The target is an HPt domain-containing protein from Desulfosporosinus: MNFTCRYDLKGFSNELGLPLKDMADLFSELIKEIKGELLEARNVLETRNLESLKQINHNIKGISANYRILDLYEQSCQISNALKISCDNQTLQSLFDNLFLTFESAVQEIIAFFAHEGIDISQ

The starting binder is an antibody Fv: VH: EVQLVQSGAEVKKPGESLKISCKGSGYNFTLYWIGWVRQMPGKGLEWMGIIIPRLGVSRYSPSFQGQVTISADKSITTAYLQWSSLKASDTAMYYCARHNSTTADQGFDLWGQGTLVTVSS VL: DIVMTQTPLSSPVTLGQPASISCRSSQSVSVFPGFDFLSWLQQRPGQPPRLLIYEASNRASGVPDRFSGSGAGTDFTLKISRVEAEDVGVYYCMQNMPLTSTFGGGTKVEIK

In silico complex, binder last:
Amino acid sequence: MNFTCRYDLKGFSNELGLPLKDMADLFSELIKEIKGELLEARNVLETRNLESLKQINHNIKGISANYRILDLYEQSCQISNALKISCDNQTLQSLFDNLFLTFESAVQEIIAFFAHEGIDISQ
Amino acid sequence: EVQLVQSGAEVKKPGESLKISCKGSGYNFTLYWIGWVRQMPGKGLEWMGIIIPRLGVSRYSPSFQGQVTISADKSITTAYLQWSSLKASDTAMYYCARHNSTTADQGFDLWGQGTLVTVSS
Amino acid sequence: DIVMTQTPLSSPVTLGQPASISCRSSQSVSVFPGFDFLSWLQQRPGQPPRLLIYEASNRASGVPDRFSGSGAGTDFTLKISRVEAEDVGVYYCMQNMPLTSTFGGGTKVEIK
């Protein structure tokens, strides 16, 4: 069975002219940053600070676009739309839970890709 | 306070070397990229290149490839722009700017004050 | 390289009247639908540039709502709904795809 990853990380590496080791280092930092944002979103939802929530989601959206993580980007777009129309907290909670699950799945894909290339980023 | 502070103005002769600096403070320096921008007198902005300080990796505009060296020392949160042999045509204002790749404000969200370099015989 | 072309080169405007600046890229600055790697900068006389608009239409922090950006793909517009004296300066569009950037030639906004 050939290894596959739903993100074209090798193609992105070639586009930027960065070896996979350098790409892995950038993705390791990216993973830490998004995880911190998502944990903060949990606190922000509890206190109903919608302005902070918009900022957190916007950061994740921008990072996802910049690093070509399409499914995370698409879910951030859904959250942006929900925030624009002032969705209730239950809907926002559900959307952020889905974003977190997508993030965890994306992280496992990214870790597996680099592990297949002989690079460990599972910190 | 979050800022980029550049080294002071320079007056040089053609053929001399020069290294100017851009020090970032008040933020996590290695999470951001640093670009260098030239503005010749009375002219527009020109992107010279960018560095990823965490990696020490630089990329250059084709017009500046081989003409300057961009480097960083992340231990003192500083990026550098360097010429081995200045030309009179290097007379310009030079800006450093932070590229925000990890927050909502995509693009160059923080700029240094500029370093004026004058090269004349 | 992606070439960014701005028009007009100069925009003299009566105070309180609108200004509109166009920027065209030689190729798409979008990777995902709805996300354009396109920024607008303002440079007031004697000052370093400052970010006005990112992602084609989002205002940077502290930027008044009279500034708006629009467009997608290769064609972008910056509008100032009512020009004020403090808006005098040169405006640049910029594409900022990862690890590469290019600027438009600039548009000088001035009071006539």
């Amino acid at each position: 069975m050939n290894f596959t990853c739903r993100y074209d990380l090798k193609g992105f590496s070639n586009e930027l002219g960065l070896p996979l080791k350098d790409m892995a280092d950038l993705f390791s930092e990216l993973i830490k940053e998004i995880k911190g944002e998502l944990l903060e979103a949990r606190n922000v939802l509890e206190t109903r600070n919608l302005e902070s929530l918009k900022q957190i989601n916007h950061n994740i959206k921008g990072i996802s676009a910049n690093y070509r993580i399409l499914d995370l980007y698409e879910q951030s777009c859904q959250i942006s739309n929900a925030l624009k129309i002032s969705c209730d907290n239950q809907t926002l909670q559900s959307l952020f839970d889905n974003l977190f699950l997508t993030f965890e799945s994306a992280v496992q894909e990214i870790i597996a890709f680099f592990a297949h290339e002989g690079i460990d980023i599972s910190q | 306070e979050v800022q980029l502070v550049q080294s002071g103005a320079e007056v040089k002769k053609p053929g001399e070397s020069l290294k100017i600096s851009c020090k970032g403070s008040g933020y996590n320096f290695t999470l951001y990229w640093i670009g260098w921008v030239r503005q010749m007198p009375g002219k527009g902005l020109e992107w010279m290149g960018i560095i990823i300080p965490r990696l020490g990796v630089s990329r250059y505009s084709p017009s500046f490839q081989g003409q300057v060296t961009i480097s960083a020392d992340k231990s003192i949160t500083t990026a550098y722009l360097q010429w081995s042999s200045l030309k009179a045509s290097d007379t310009a204002m030079y800006y450093c700017a932070r590229h925000n790749s990890t927050t909502a404000d995509q693009g160059f969200d923080l700029w240094g004050q500029g370093t004026l370099v004058t090269v004349s015989s | 390289d992606i070439v960014m072309t701005q028009t007009p080169l100069s925009s003299p405007v009566t105070l309180g009247q609108p200004a509109s600046i166009s920027c065209r890229s030689s190729q798409s600055v979008s990777v995902f639908p709805g996300f354009d790697f396109l920024s607008w900068l303002q440079q007031r006389p004697g000052q370093p540039p400052r970010l006005l608009i990112y992602e084609a239409s989002n205002r940077a922090s502290g930027v008044p709502d009279r500034f708006s950006g629009s467009g997608a793909g290769t064609d972008f517009t910056l509008k100032i709904s009512r020009v004020e004296a403090e808006d005098v300066g040169v405006y640049y569009c910029m594409q900022n795809m990862p690890l590469t950037s290019t600027f438009g030639g600039g548009t000088k906004v001035e009071i006539k």

The site is mostly helical. VH covers the target's Leu18 and Leu26 and the acidic Asp22, Asp25 and Glu29, with CDR-H3 reaching His58 and Asn59. VL lies mainly along the stretch from Lys61 to Tyr73.

Binder residues are tagged VH or VL and numbered sequentially along each chain; untagged residues are the target's. All structures and effects on binding come from computation, not experiment. Each mutant is compared with its parent, the best design so far.

## Mutant 1

VH I52M+A104H is combined with VL E55M+L99Y. In that order, the old residues touch Leu26, touch His58, form a salt bridge with Lys61, and rest against Leu16 and Leu18. The mutant is predicted to bind far worse and is dropped. It cannot be placed reliably on the target, so contacts offer no explanation.

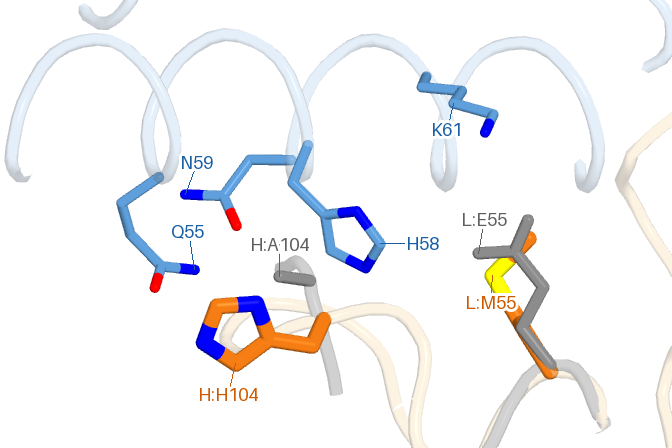
VH A104H and VL E55M are overlaid on the parent's pose near His58 and Lys61, with old side chains gray, new ones orange and target residues blue. In every panel, a dashed line is a polar contact in that particular model; the text counts only contacts that most of the models share.

## Mutant 2

VH T102L+D105S alters CDR-H3, where the threonine grazes Glu33, Asn59 and Ile63 and the aspartate has no lasting contact. The pair is computed to be favorable, and this mutant becomes the parent.

The leucine lies against Glu29, Leu30, Glu33, Ile63 and Tyr67, while the serine hydrogen-bonds to Asn66 through backbone and side chain. Either gain may outweigh the loss of the salt bridge between VL Glu55 and Lys61.

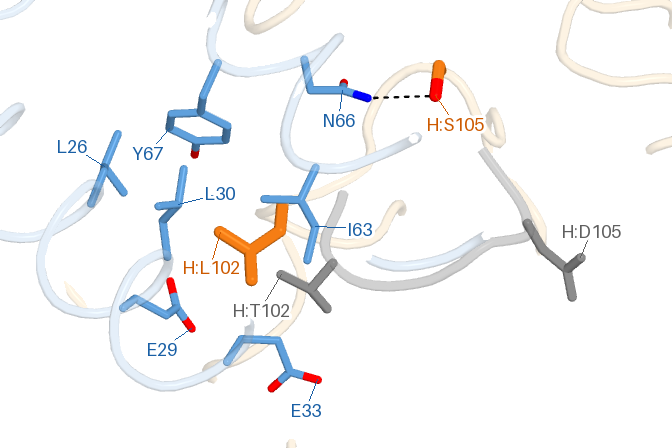
VH T102L+D105S is shown with Leu30, Ile63, Asn66 and Tyr67.

## Mutant 3

VH R54K replaces an arginine paired with Asp25, and VL P98L a proline that brushes Leu16, Asn66 and Arg68. Together they are predicted to be harmful, and neither is kept. The lysine pairs with Glu29 instead, and the leucine reaches Phe12, Leu16 and Tyr67. Losing the Asp25 bridge or the proline's stiffness may cost more than this packing returns.

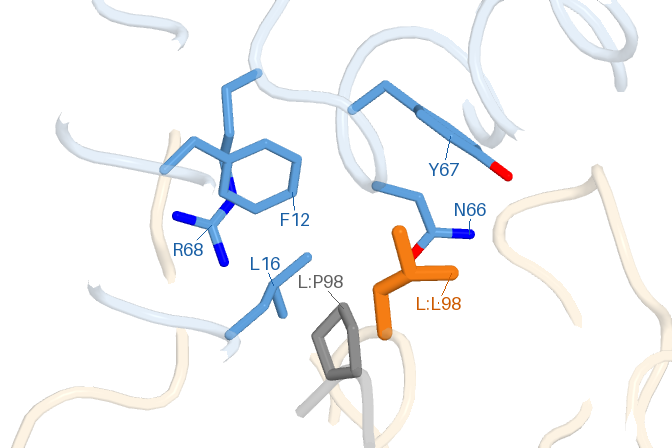
VL P98L is shown with Phe12, Leu16 and Tyr67.

## Mutant 4

VH A104P changes a CDR-H3 alanine whose backbone hydrogen-bonds to Asn66. The mutant is predicted to bind far better and takes over as parent. Proline packs against Asn66 without that bond, and neighboring VH Thr103 now reaches Gly62. The ring restricts backbone rotation, so it probably holds the loop in a shape that fits this helix.

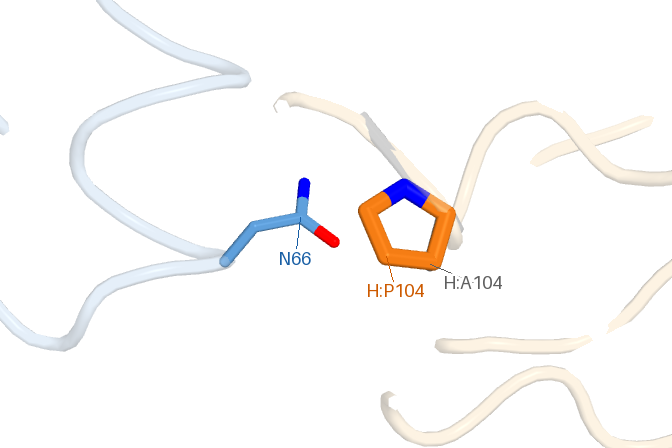
VH A104P is shown beside Asn66.

## Mutant 5

VH P104G removes the ring resting on Asn66. The change is computed to be strongly unfavorable, so proline stays. Glycine only skims the helix, VH Thr103 leaves Gly62, and VH Ser101 loses its backbone hydrogen bond to Tyr67. Since glycine is the most flexible residue, this supports the idea that loop rigidity matters.

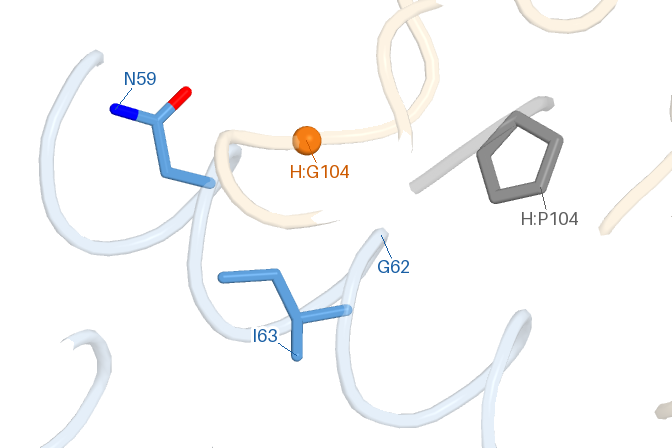
VH P104G is shown near Asn59, Gly62 and Ile63, with the parent overlaid on the mutant's pose.

## Mutant 6

VH W33V+T103N replaces residues touching Leu26 and the Gly62–Ile63 pair, respectively. Alongside, VL F35R+M97S replaces a ring covering Gly62, Ala65 and Tyr73 and a methionine grazing Arg68. Predicted binding is far worse, and the parent stands.

The asparagine keeps the threonine's contacts, but the valine loses Leu26, and VH Ser105 lets go of Asn66. The arginine retains Tyr73 while bringing positive charge near Lys61. Lost contacts and repulsion could both contribute.

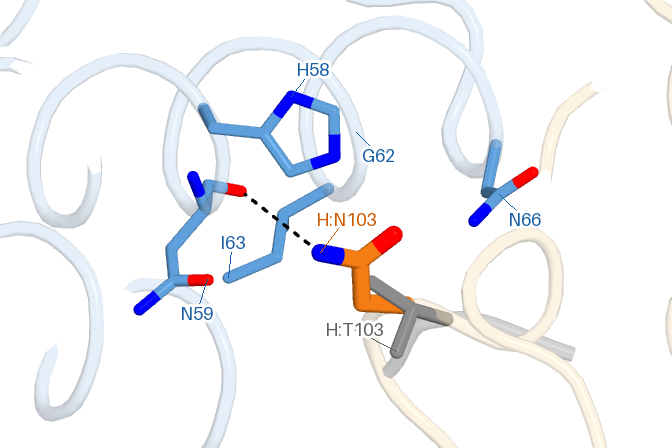
VH T103N is shown with Gly62, Ile63 and Asn66.

## Mutant 7

VH H99Q+L102D+Q106R comes with VL D36Y. Of the old residues, VH Leu102 packs broadly around Leu30 and Ile63, VH Gln106 just reaches His58, and the others have no stable contact. The set is predicted to be helpful, and all four changes enter the parent.

VH Arg106 hydrogen-bonds to His58 and Asn59, and VL Tyr54 also bonds to His58. VH Asp102 keeps Leu30 and Ile63 but sits near the like charges of Glu29 and Glu33; the other two new residues remain unengaged. The added bonds plausibly drive the gain, although no change is tested alone.

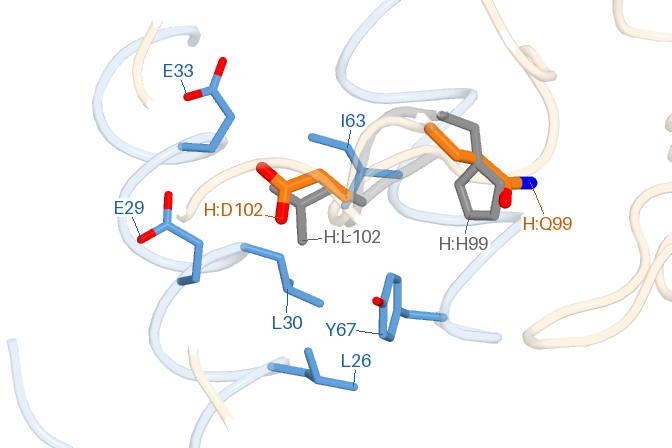
VH H99Q+L102D is shown with Glu29, Leu30, Glu33 and Ile63.

## Mutant 8

VL F32Y adds a hydroxyl to a CDR-L1 ring nestled among Ala65, Arg68, Ile69, Leu70 and Tyr73. It is predicted to be harmless but no improvement, and is not kept. Tyrosine holds all those contacts except Ile69, while VL Pro33 loses its backbone bond to Tyr73. Either aromatic ring seems to serve.

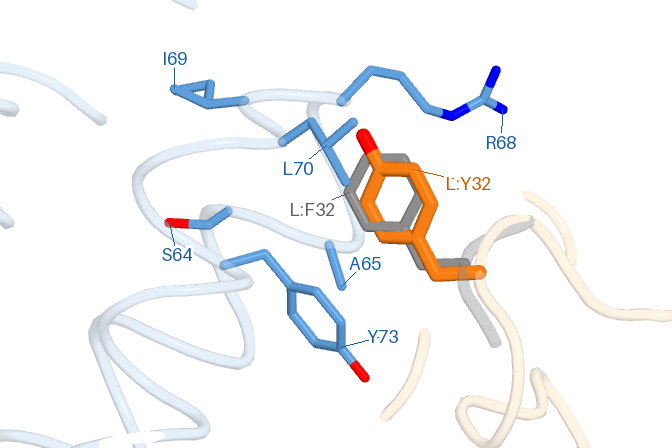
VL F32Y is shown among Ala65, Arg68, Ile69, Leu70 and Tyr73.

## Mutant 9

VH L31R changes a CDR-H1 leucine lying against Glu29. Computed binding is about the same, so leucine remains. Arginine forms a salt bridge with Glu29, but contacts with Leu26 and the Leu16 backbone lapse elsewhere. The new ion pair may only repay those losses and the cost of shedding water.

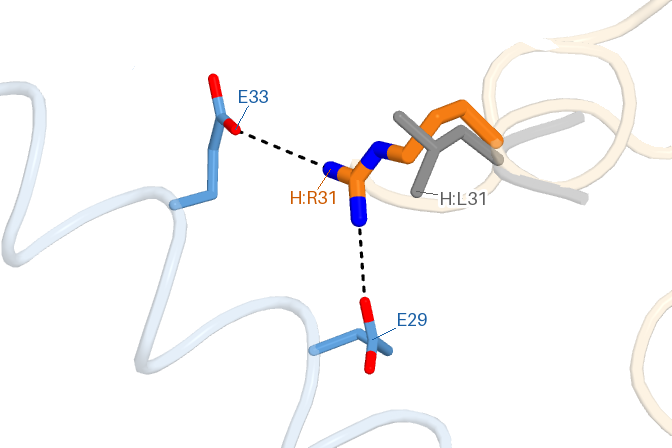
VH L31R is shown with Glu29 and Glu33.

## Mutant 10

VL E55T shortens a CDR-L2 residue that, in this parent, only brushes His58. The change is computed to be unfavorable and is discarded. Threonine finds no lasting partner; elsewhere VH Leu55 leaves Leu26 and VH Asp102 meets Glu33. These shifts do not clearly explain the result.

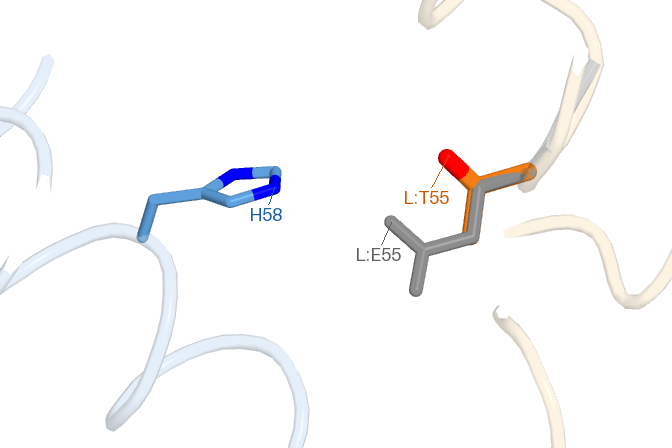
VL E55T is shown near His58.

## Mutant 11

VH L55N+D102Y+P104L is joined by VL V31K. In the parent, VH Leu55 spans Asp22, Asp25 and Leu26, VH Asp102 touches Leu30 and Ile63, VH Pro104 meets Asn66, and VL Val31 meets Arg68. The mutant is predicted to bind far worse and is set aside.

The asparagine holds only Asp22, and the lysine pairs with Glu15 but approaches the positive Arg68. The tyrosine adds packing and a bond to the Glu29 backbone, while the new leucine's backbone bonds to Asn66. Given the single changes at VH 104, losing proline is a likely contributor.

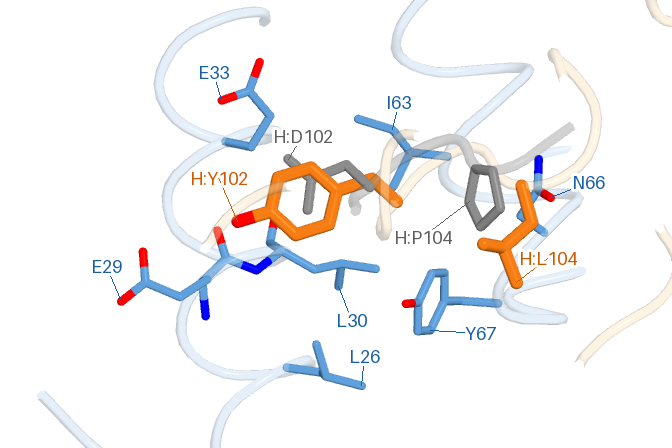
VH D102Y+P104L is shown with Glu29, Leu30, Glu33, Ile63 and Asn66.

## Mutant 12

VH R54Y+D102Y+T103D accompanies VL F32Y. The old VH residues supply the Asp25 salt bridge and packing on Glu29, Leu30, Gly62 and Ile63; the VL ring spans Ala65 to Tyr73. The combination is predicted to be very harmful, leaving the parent in place.

VH Tyr54 touches Asp25 without a charge to pair, VH Asp103 loses Ile63, and hydrogen bonds from CDR-H3 to Asn66 and His58 disappear. Since VL F32Y is neutral alone, suspicion falls on the VH changes.

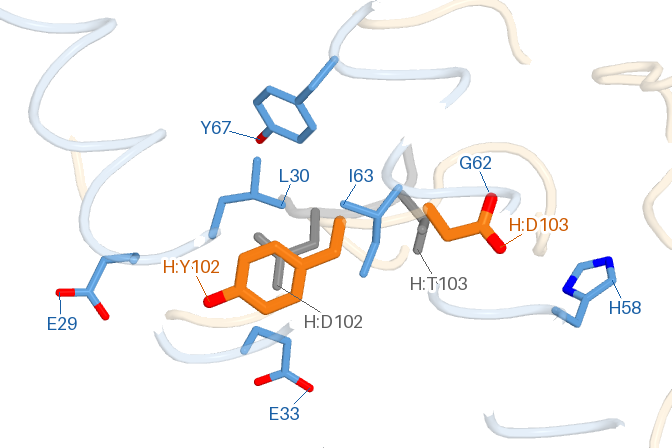
VH D102Y+T103D is shown with Leu30, Glu33, Gly62 and Ile63.

## Mutant 13

VH D102T+P104E replaces residues contacting Leu30, Ile63 and Asn66, while VL F32Y+G34I alters the same CDR-L1 ring and a glycine grazing Tyr73. This set is computed to be highly unfavorable and is not carried forward. The threonine keeps only Ile63, the tyrosine only Arg68, and the glutamate has no stable partner. Proline loss may again matter, and the bulky isoleucine could distort CDR-L1.

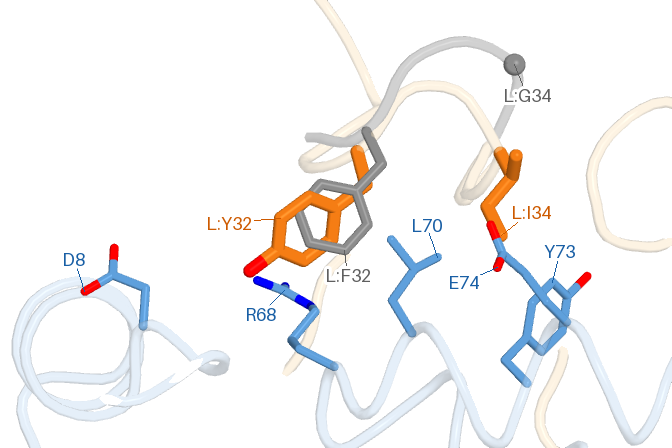
VL F32Y+G34I is shown near Arg68, Leu70 and Tyr73, with the parent overlaid on the mutant's pose.

## Mutant 14

VH D102I removes the negative charge near Glu29 and Glu33, and VL N58R replaces a residue in slight contact with His58. The mutant is predicted to bind worse, so the parent is retained.

Isoleucine packs against both glutamates, Leu30 and Ile63. Arginine hydrogen-bonds to His58, while VL Tyr54 loses its hold there. That exchange may be costly, but the two changes cannot be separated.

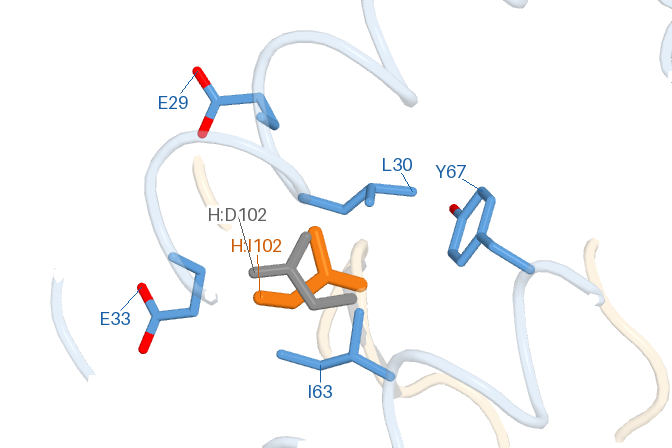
VH D102I is shown with Glu29, Leu30, Glu33 and Ile63.

## Mutant 15

VH V57W enlarges a CDR-H2 valine that lightly touches Leu18 and Asp22. The change is predicted to be very harmful, and valine stays. Tryptophan packs against Leu18 and Pro19, but VH Arg59 loses its bond to the Gly17 backbone, VL Leu99 leaves Leu18, and VL Tyr54 stops packing against His58. The large ring probably crowds its neighbors out of position.

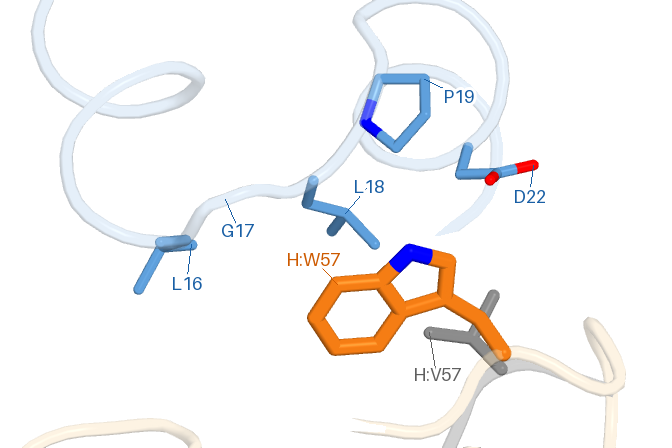
VH V57W is shown with Gly17, Leu18, Pro19 and Asp22.

## What the predictions favor

The best design is mutant 7, predicted to bind far better than the start. It carries VH H99Q+T102D+A104P+D105S+Q106R and VL D36Y.

Its sequence is: VH: EVQLVQSGAEVKKPGESLKISCKGSGYNFTLYWIGWVRQMPGKGLEWMGIIIPRLGVSRYSPSFQGQVTISADKSITTAYLQWSSLKASDTAMYYCARQNSDTPSRGFDLWGQGTLVTVSS VL: DIVMTQTPLSSPVTLGQPASISCRSSQSVSVFPGFYFLSWLQQRPGQPPRLLIYEASNRASGVPDRFSGSGAGTDFTLKISRVEAEDVGVYYCMQNMPLTSTFGGGTKVEIK

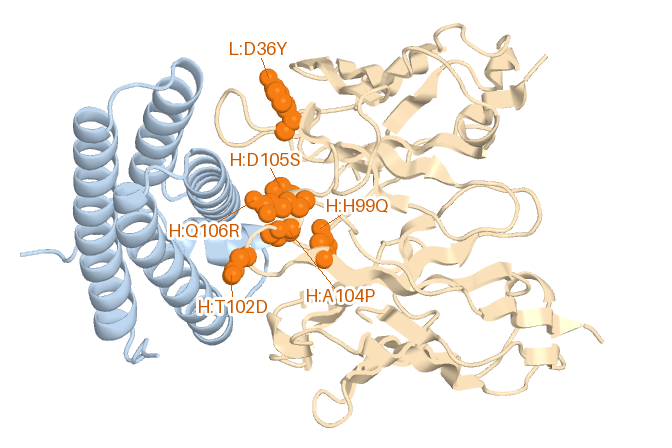
The final complex is shown with the target pale blue, the binder pale orange and side chains that differ from the start as orange spheres.

The predictions favor a stiff CDR-H3 against the His58–Tyr67 stretch, with proline at VH 104 the best-supported choice. Around it, VH Thr103 packs against Gly62 and Ile63, a small polar VH Ser105 bonds to Asn66, and a long donor, VH Arg106, reaches His58 and Asn59, though none is tested alone. VH 102 contacts Leu30 and Ile63, but its ideal side chain remains unsettled.

On the flanks, the favored design offers VH Arg54 to the acidic patch, hydrophobic VH Leu55 and VL Leu99 to the target's leucines, and VH Arg59 to the Leu16–Gly17 backbone. Aromatic rings at VL 32 and VL 35 cover Ala65 and Tyr73, and glutamate is preferred to threonine at VL 55.

The predictions argue against flexibility at VH 104, bulk at VH 57 and, less certainly, positive charge near Lys61. A new contact helps little when it displaces existing ones.